Substitutions in a minibinder against a NodB homology domain-containing protein

The target was a NodB homology domain-containing protein from a Flavobacteriales bacterium.

Target sequence: MLLFKNLIKITFIKLFSFFCFGKKSKVIFYHDIHSNERYTDMSTSIELFKKHIQIIKENGYELVSQITKEYGQIEICFDDAFLGIYQNIEFLNKNNIPIHLFVVTSYLDKQRYINRKQLLELSRLDVVKISSHTHNHNILDKIGKNEMERELRESKENLEDLLDIPVDSICYPEGRFNKDIISTAQLVGYKNQYSSLPGYFFDKFQNNVIRRSLVQFAGEEEFKAILKGGDHIWYFWYILKHFRI

Starting minibinder (93 residues): MEEEEEEEEEEEEEEELKKEIEKFLSEFAKFAEEFLEMYIGFLKHLKKNGPKNEEEYKEFLKRYKEFLKDFSKYFGKKYKKLEKKVDKIFEKR

Predicted structure:
Amino acid sequence: MLLFKNLIKITFIKLFSFFCFGKKSKVIFYHDIHSNERYTDMSTSIELFKKHIQIIKENGYELVSQITKEYGQIEICFDDAFLGIYQNIEFLNKNNIPIHLFVVTSYLDKQRYINRKQLLELSRLDVVKISSHTHNHNILDKIGKNEMERELRESKENLEDLLDIPVDSICYPEGRFNKDIISTAQLVGYKNQYSSLPGYFFDKFQNNVIRRSLVQFAGEEEFKAILKGGDHIWYFWYILKHFRI
Amino acid sequence: MEEEEEEEEEEEEEEELKKEIEKFLSEFAKFAEEFLEMYIGFLKHLKKNGPKNEEEYKEFLKRYKEFLKDFSKYFGKKYKKLEKKVDKIFEKR
Repeated sequence: MLLFKNLIKITFIKLFSFFCFGKKSKVIFYHDIHSNERYTDMSTSIELFKKHIQIIKENGYELVSQITKEYGQIEICFDDAFLGIYQNIEFLNKNNIPIHLFVVTSYLDKQRYINRKQLLELSRLDVVKISSHTHNHNILDKIGKNEMERELRESKENLEDLLDIPVDSICYPEGRFNKDIISTAQLVGYKNQYSSLPGYFFDKFQNNVIRRSLVQFAGEEEFKAILKGGDHIWYFWYILKHFRI
Repeated sequence: MEEEEEEEEEEEEEEELKKEIEKFLSEFAKFAEEFLEMYIGFLKHLKKNGPKNEEEYKEFLKRYKEFLKDFSKYFGKKYKKLEKKVDKIFEKR
């Protein structure tokens, strides 16, 4: 049963990738990586992650900290700031693999997560960009407006106070947002807003919200298809399920 | 009164768009099922006749590529049209 459902999923992604032309720039994301200890079920083994990096390079993409070209660039994100990122940072730094780390500020210092000292150390590396994942990881469209604004504002203020750098980007918990959340994030001072809606970087939702592809469990063939845009078939499923249209 | 009438029109447009999206996904699922059946049939043909039958293999690949090309045009156009409709509905809210 599970193998049959996985075959259908991969078939959909591979078939849809035939609509996808060129090597348009994409943002992909994970939660954690592990070589020894695993801090979340959402973690990608270092071996699979290395295979993904190899596939990116073999297919002619450039790994970048910030996408600036419509074609040929891949930005890598990690959500929640799990401890495995810190424990594998020497690998990332040595191989010049830029990452964008989205931090839930209330998770700092908790077990399995990066602590404040470690985050400060990471912020000094050229390969690490640090941004907001809200304060408490609340699903923002399921809480009141005042609480939603506090989630956005407190995260930005706490990170900027700790790191003494501007924090201009946010990634929405579970990719959930609405028009009020977009507007509030802009008023708080976030210039860049990230989601979990699959798509190309320059096909931003509402010309604003950056689309990203989840790849943390993708095998080699699925990953190749996702890089082409095969997972964009799930955009409409996401709209039906998660957004009131 | 004008606000109520506009809200009813938006709800009607949203429901119609949901139906179009559901139809698109259903059509794509049927296509994927047909593709799998064709592919399985092709594998059975290869097992029975082997790769020695190169001309039949090339003819199958040609029909297969044409089938994918026709469906690619159809689904690609519908995807972009629906994507724009989603943007417009979200923008009105």

All structures and changes in binding were predicted computationally, and none was confirmed by measurement.

(1) The binder with E14K was predicted to bind the target about as avidly as the starting design. Position 14, in the binder's first helix, touched Ile245 at the target's C-terminus as either glutamate or lysine. Both side chains have an aliphatic stretch that can rest against isoleucine, which may explain why reversing the charge mattered so little. The starting sequence remained the working design.

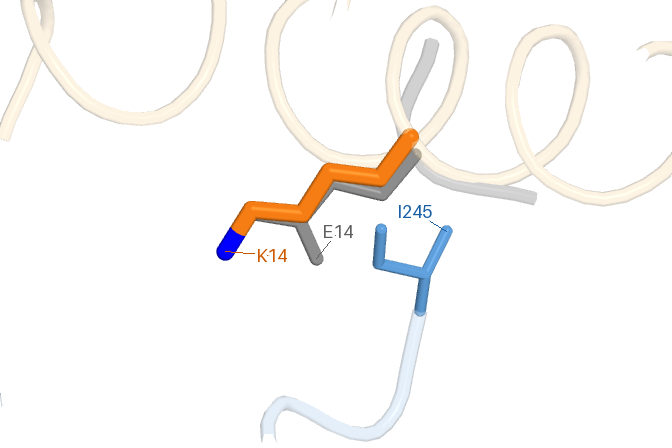
E14K beside target Ile245, with the old side chain in gray, the new one in orange and target residues in blue. The close-ups each come from a single predicted structure, whose polar contacts are dashed; only those that persist from model to model count as bonds in the text.

(2) For the L82T+E91R mutant, the modelled interface bound worse. In the binder's second helix, Thr82 kept the contact that leucine had made with target Phe236. Arg91 retained a backbone hydrogen bond to target Lys179 and added a hydrogen bond to target Asn207, so the contacts alone did not explain the loss. Threonine is smaller, more polar and less suited to a helix than leucine, which could have outweighed the new bond, but neither substitution was tested alone. Both were dropped.

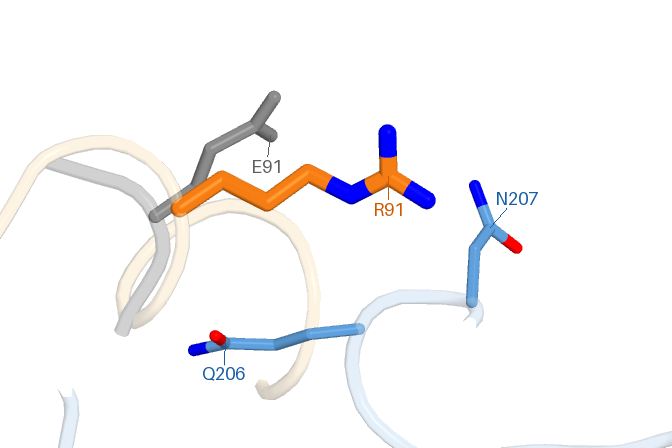
E91R with target Gln206 and Asn207.

(3) The prediction for D87E was a probable gain in affinity. Asp87, in the binder's second helix, had hydrogen-bonded through its backbone to Gln206 in a target loop. Glu87 kept that bond, added hydrogen bonds to the backbone and side chain of Gln206, and lay against target Phe205. The extra methylene apparently gave the carboxylate the reach to engage this loop while offering some nonpolar surface to the ring. D87E entered the working design.

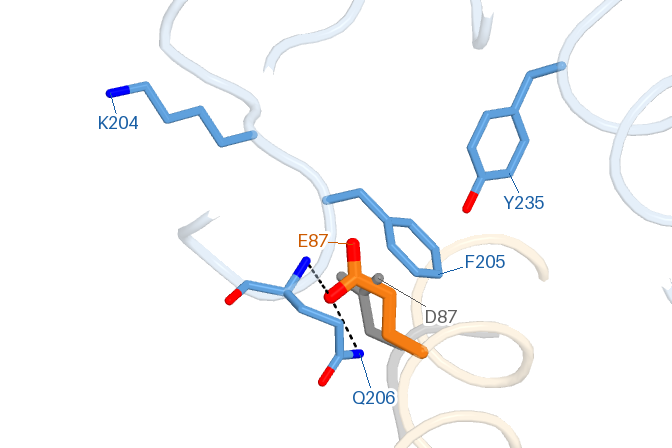
D87E with target Lys204, Phe205, Gln206 and Tyr235.

(4) Tested again on this new background, E14K gave an interaction of about the same computed strength as the working design. Here the binder's Glu14 had no persistent target contact, whereas Lys14 reached target Ile245. The added contact brought no evident benefit, consistent with a peripheral position that tolerates either charge. Glu14 was retained.

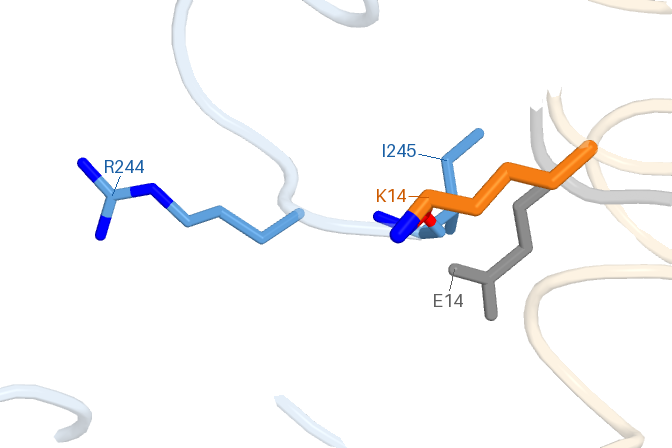
E14K near target Arg244 and Ile245.

(5) E83N was predicted to disfavor complex formation. Glu83, in the binder's second helix, had formed a salt bridge with target Arg211 and rested against target Tyr235. The shorter, neutral asparagine hydrogen-bonded to Tyr235 and touched both it and target Phe236, but gave up the salt bridge. The binder's Glu87 paired with Arg211 instead. That this did not rescue the mutant suggested that the negative charge was useful at position 83 in particular, and the glutamate was kept.

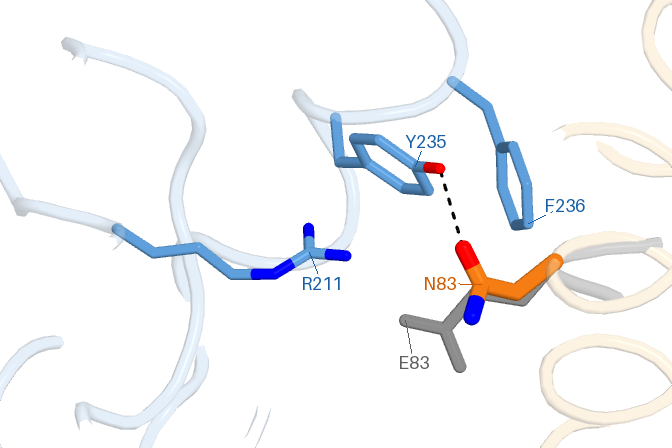
E83N with target Arg211, Tyr235 and Phe236.

(6) F35W+F71L greatly weakened predicted binding. The binder's Phe35, in the first helix, had contacted target Thr11 and Leu15, while its Phe71, in the second, had contacted target Leu15 and Phe19. The mutant could not be placed reliably on the target, so its contacts were unknown. The larger tryptophan may have crowded the target's N-terminal helix, or leucine may have altered how the binder's helices fitted together. The two effects could not be separated, and the pair was discarded.

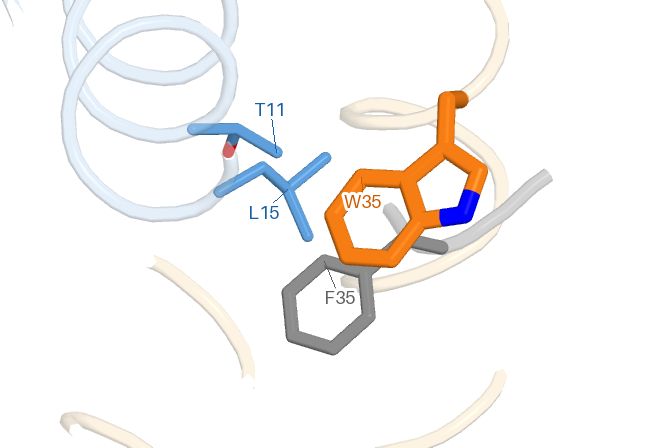
F35W overlaid on the earlier design's pose, with target Thr11 and Leu15.

(7) The binder with A32L+F90M was expected to bind far less avidly than the working design. Near the end of the binder's second helix, Phe90 had occupied a site formed by target Phe177, Asn178, Lys179, Ile182, Phe205 and Gln206. Met90 touched only Phe205 and Phe243 of the target. In the first helix, Ala32 had faced target Phe12, whereas the bulkier Leu32 met Leu15 and Phe19. Binder Phe35 also lost its contact with target Leu15, and binder Glu87 its bond to the Gln206 side chain. A flexible methionine plausibly filled the site less well than a flat ring, but leucine may also have shifted the first helix. Neither substitution was kept.

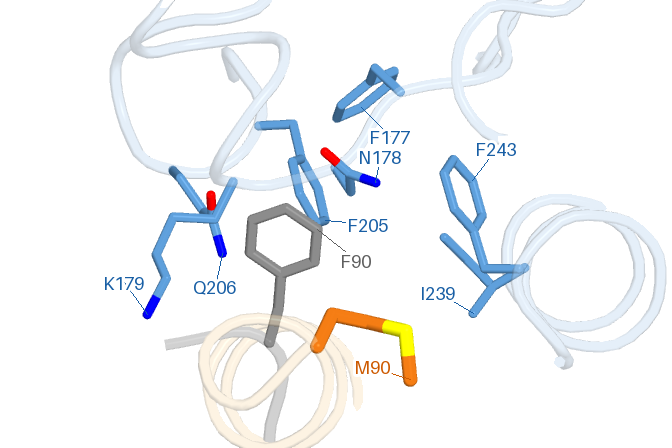
F90M with target Phe177, Asn178, Lys179, Phe205, Gln206, Ile239 and Phe243.

(8) For the V86E mutant, the computed interface bound far worse. Val86, in the binder's second helix, had sat among target Phe205, Phe236 and Ile239, and no dependable model of the complex emerged once it was replaced. Burying a carboxylate among such nonpolar side chains would strip it of water without supplying a countercharge, the likely reason for the loss. Val86 stayed.

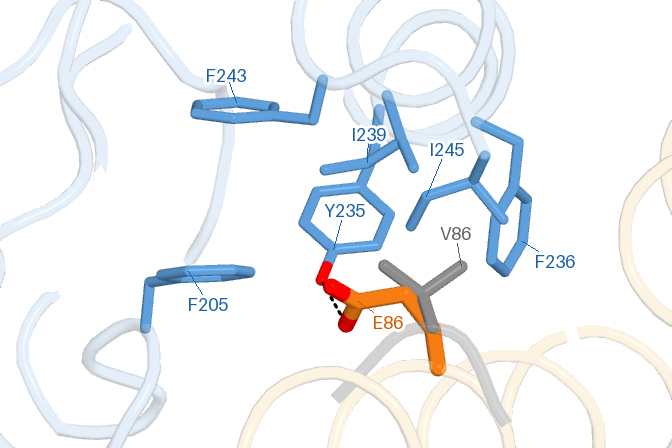
V86E with target Phe205, Tyr235, Phe236, Ile239, Phe243 and Ile245.

(9) Modelling of F71N pointed to a probable gain in affinity. The binder's Phe71 had touched target Leu15 and Phe19, whereas Asn71 touched only Phe19. In the first helix, binder Phe28 regained a contact with Phe19 that had been absent since D87E. Removing the ring may have let neighboring side chains settle against the target, although the contacts explained the gain only in part. Position 71 evidently did not need an aromatic residue, which cast suspicion on Trp35 in mutant 6 without clearing Leu71. F71N joined D87E in the working design.

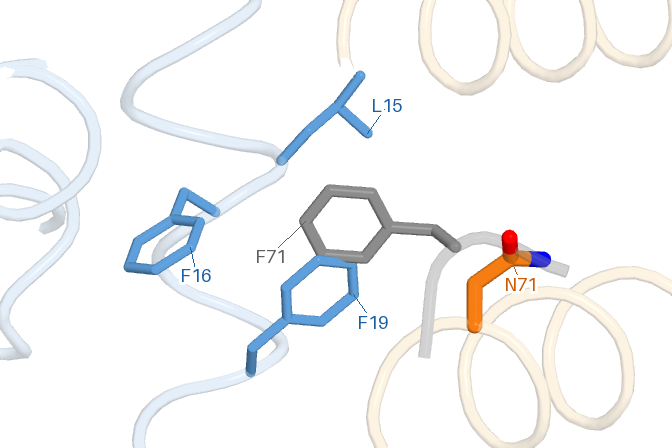
F71N with target Leu15, Phe16 and Phe19.

(10) The predicted interaction of the K18R+L25F mutant gained strength over the working design. Both positions lay in the binder's first helix. Arg18 preserved the lysine's contact with target Leu240 and added a hydrogen bond to the backbone of target Ile245. Leu25 had only grazed target Ile233, Phe236, Trp237 and Leu240, whereas Phe25 nestled against Phe12, Ile233, Trp234 and Phe236. Farther along the helix, binder Phe35 gained target Phe18, while binder Ala29 and Ala32 lost target Phe12 and binder Leu36 lost target Thr11. The larger ring may have filled a loose aromatic patch, and the guanidinium may have secured the target's terminus, but their separate contributions were unknown. Both were carried forward.

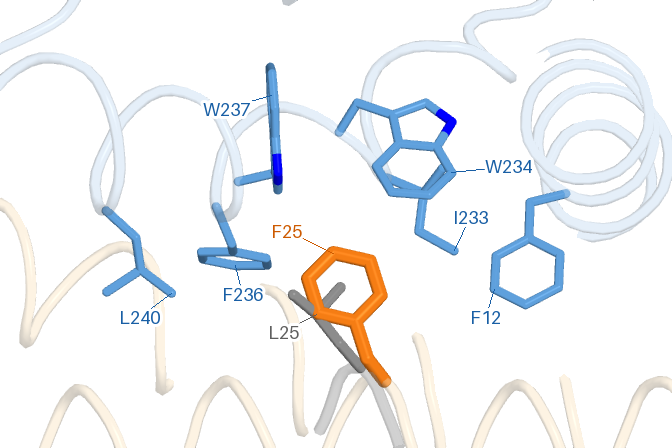
L25F with target Phe12, Ile233, Trp234, Phe236, Trp237 and Leu240.

(11) F35A+K80A was predicted to strongly disfavor complex formation. The binder's Phe35 had lain against target Leu15 and Phe18, while its Lys80, in the second helix, had made no lasting target contact. The mutant's position on the target was too uncertain to interpret. Loss of the ring seemed the likelier cause, since alanine could cover little of that nonpolar surface. Together with mutant 6, this suggested that position 35 needed a side chain of about phenylalanine's size, though it was never changed alone. The working design was unchanged.

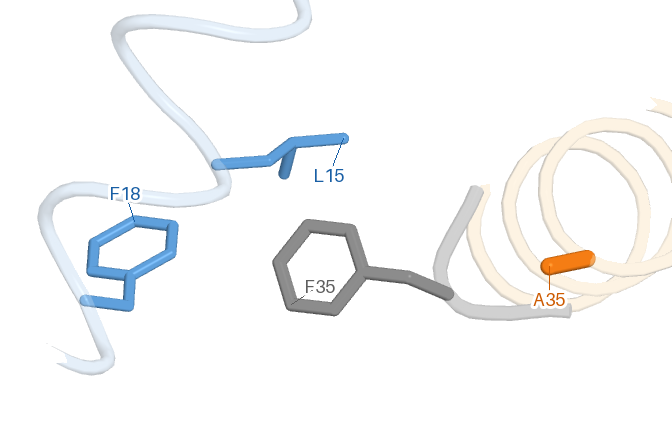
F35A overlaid on the earlier design's pose, with target Leu15 and Phe18.

(12) F28E+F90H sharply weakened computed binding. The binder's Phe28 had been surrounded by target Phe12, Leu15, Phe16, Phe19 and Ile233, and its Phe90 had filled the site around target Phe177, Ile182 and Phe205. No trustworthy bound structure was obtained. The mutant put a charge into one hydrophobic cluster and a smaller, polar ring into the other, and either might have accounted for the loss. Both phenylalanines were retained.

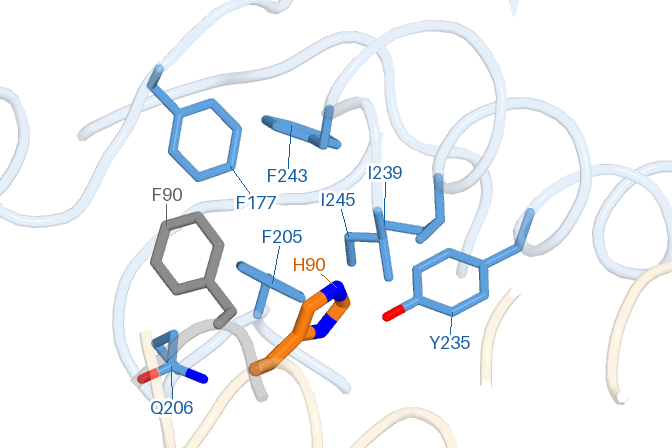
F90H overlaid on the earlier design's pose, with target Phe177, Phe205, Gln206, Tyr235, Ile239, Phe243 and Ile245.

(13) The binder with L68V was predicted to bind about as avidly as the working design. Leu68, in the binder's second helix, had only brushed target Phe19, and Val68 made firmer contact with it. Either aliphatic side chain appeared adequate at this edge of the interface. The substitution was not adopted.

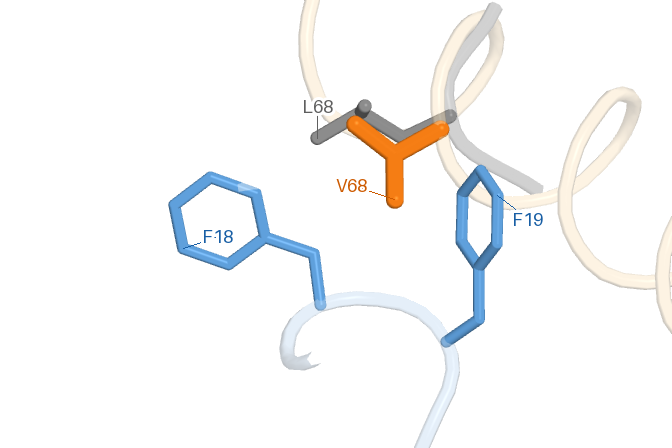
L68V with target Phe18 and Phe19.

(14) For the Y64L mutant, the modelled interface bound far worse. Tyr64, in the binder's second helix, had no stable contact with the target, and the mutant yielded no reliable complex, so interface contacts did not explain the result. The tyrosine may have supported the binder's own fold, holding the two helices in position. It was left in place.

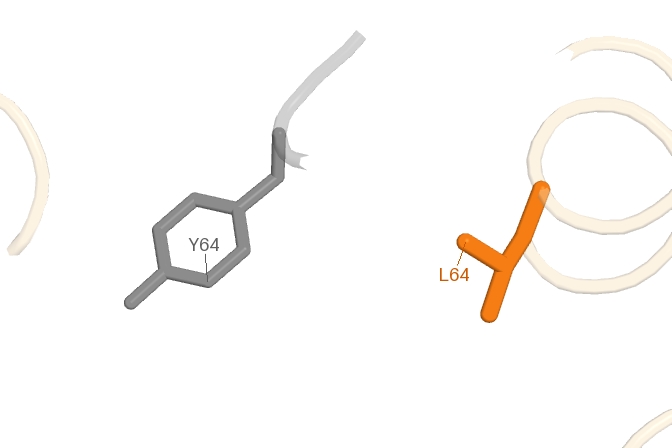
Y64L overlaid on the earlier design's pose, with no target residue close enough to be drawn.

(15) P51W probably made no real difference to predicted affinity. Position 51 lay in the loop between the binder's helices, where neither proline nor tryptophan engaged the target. Binder Phe90 lost its contact with target Phe243, to no apparent effect. The large ring presumably had nothing on the target to bind at this distance, and Pro51 was kept.

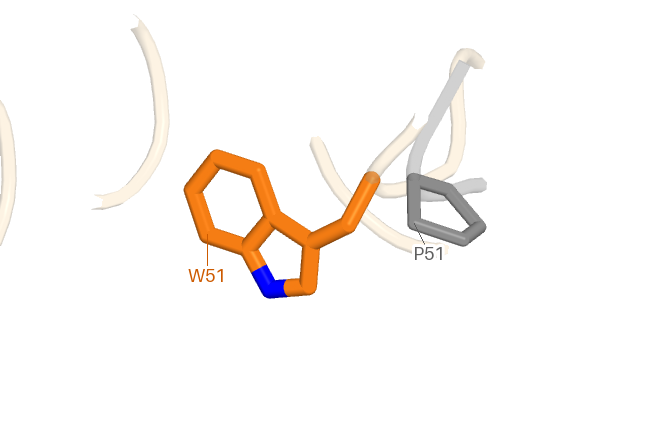
P51W, with no target residue close enough to be drawn.

The best design was mutant 10, which carried K18R+L25F+F71N+D87E. It was predicted to bind far better than the starting design, and its interface was modelled with confidence.

Final sequence: MEEEEEEEEEEEEEEELRKEIEKFFSEFAKFAEEFLEMYIGFLKHLKKNGPKNEEEYKEFLKRYKEFLKDNSKYFGKKYKKLEKKVEKIFEKR

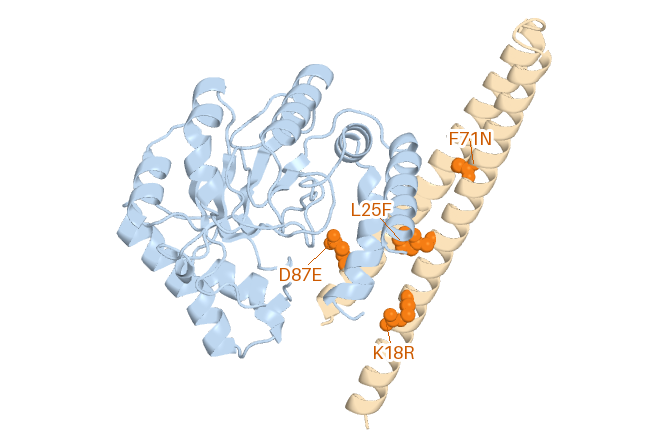
The whole final complex, with the target in pale blue, the binder in pale orange and the side chains that differ from the start as orange spheres.

Overall, the predictions favored a binder that covered the target's aromatic-rich helices with well-fitted nonpolar side chains. The binder's Phe25, Phe28 and Phe35 spanned the surface from target Phe12–Phe19 to Ile233–Phe236. Its small, nonpolar Val86 met target Phe236 and Ile239, and its Phe90 filled the site around target Phe177 and Phe205. Of these positions, only 86 was tested alone. Binder Ile21, Phe24, Phe75 and Tyr79 also lined the interface but were never varied.

Among polar contacts, the predictions favored glutamate at binder position 83 for target Arg211 and at 87 for target Gln206. Arg18, which reached the backbone of target Ile245, was favored in combination with Phe25. Asparagine was preferred to phenylalanine at binder position 71, while positions 14, 51 and 68 tolerated the substitutions tried. The predictions argued against placing charge in the hydrophobic clusters, removing the acid at 83 or replacing Tyr64 with leucine. With less certainty, they also argued against changing the phenylalanines at 28, 35 and 90, enlarging Ala32 or making position 82 smaller and polar.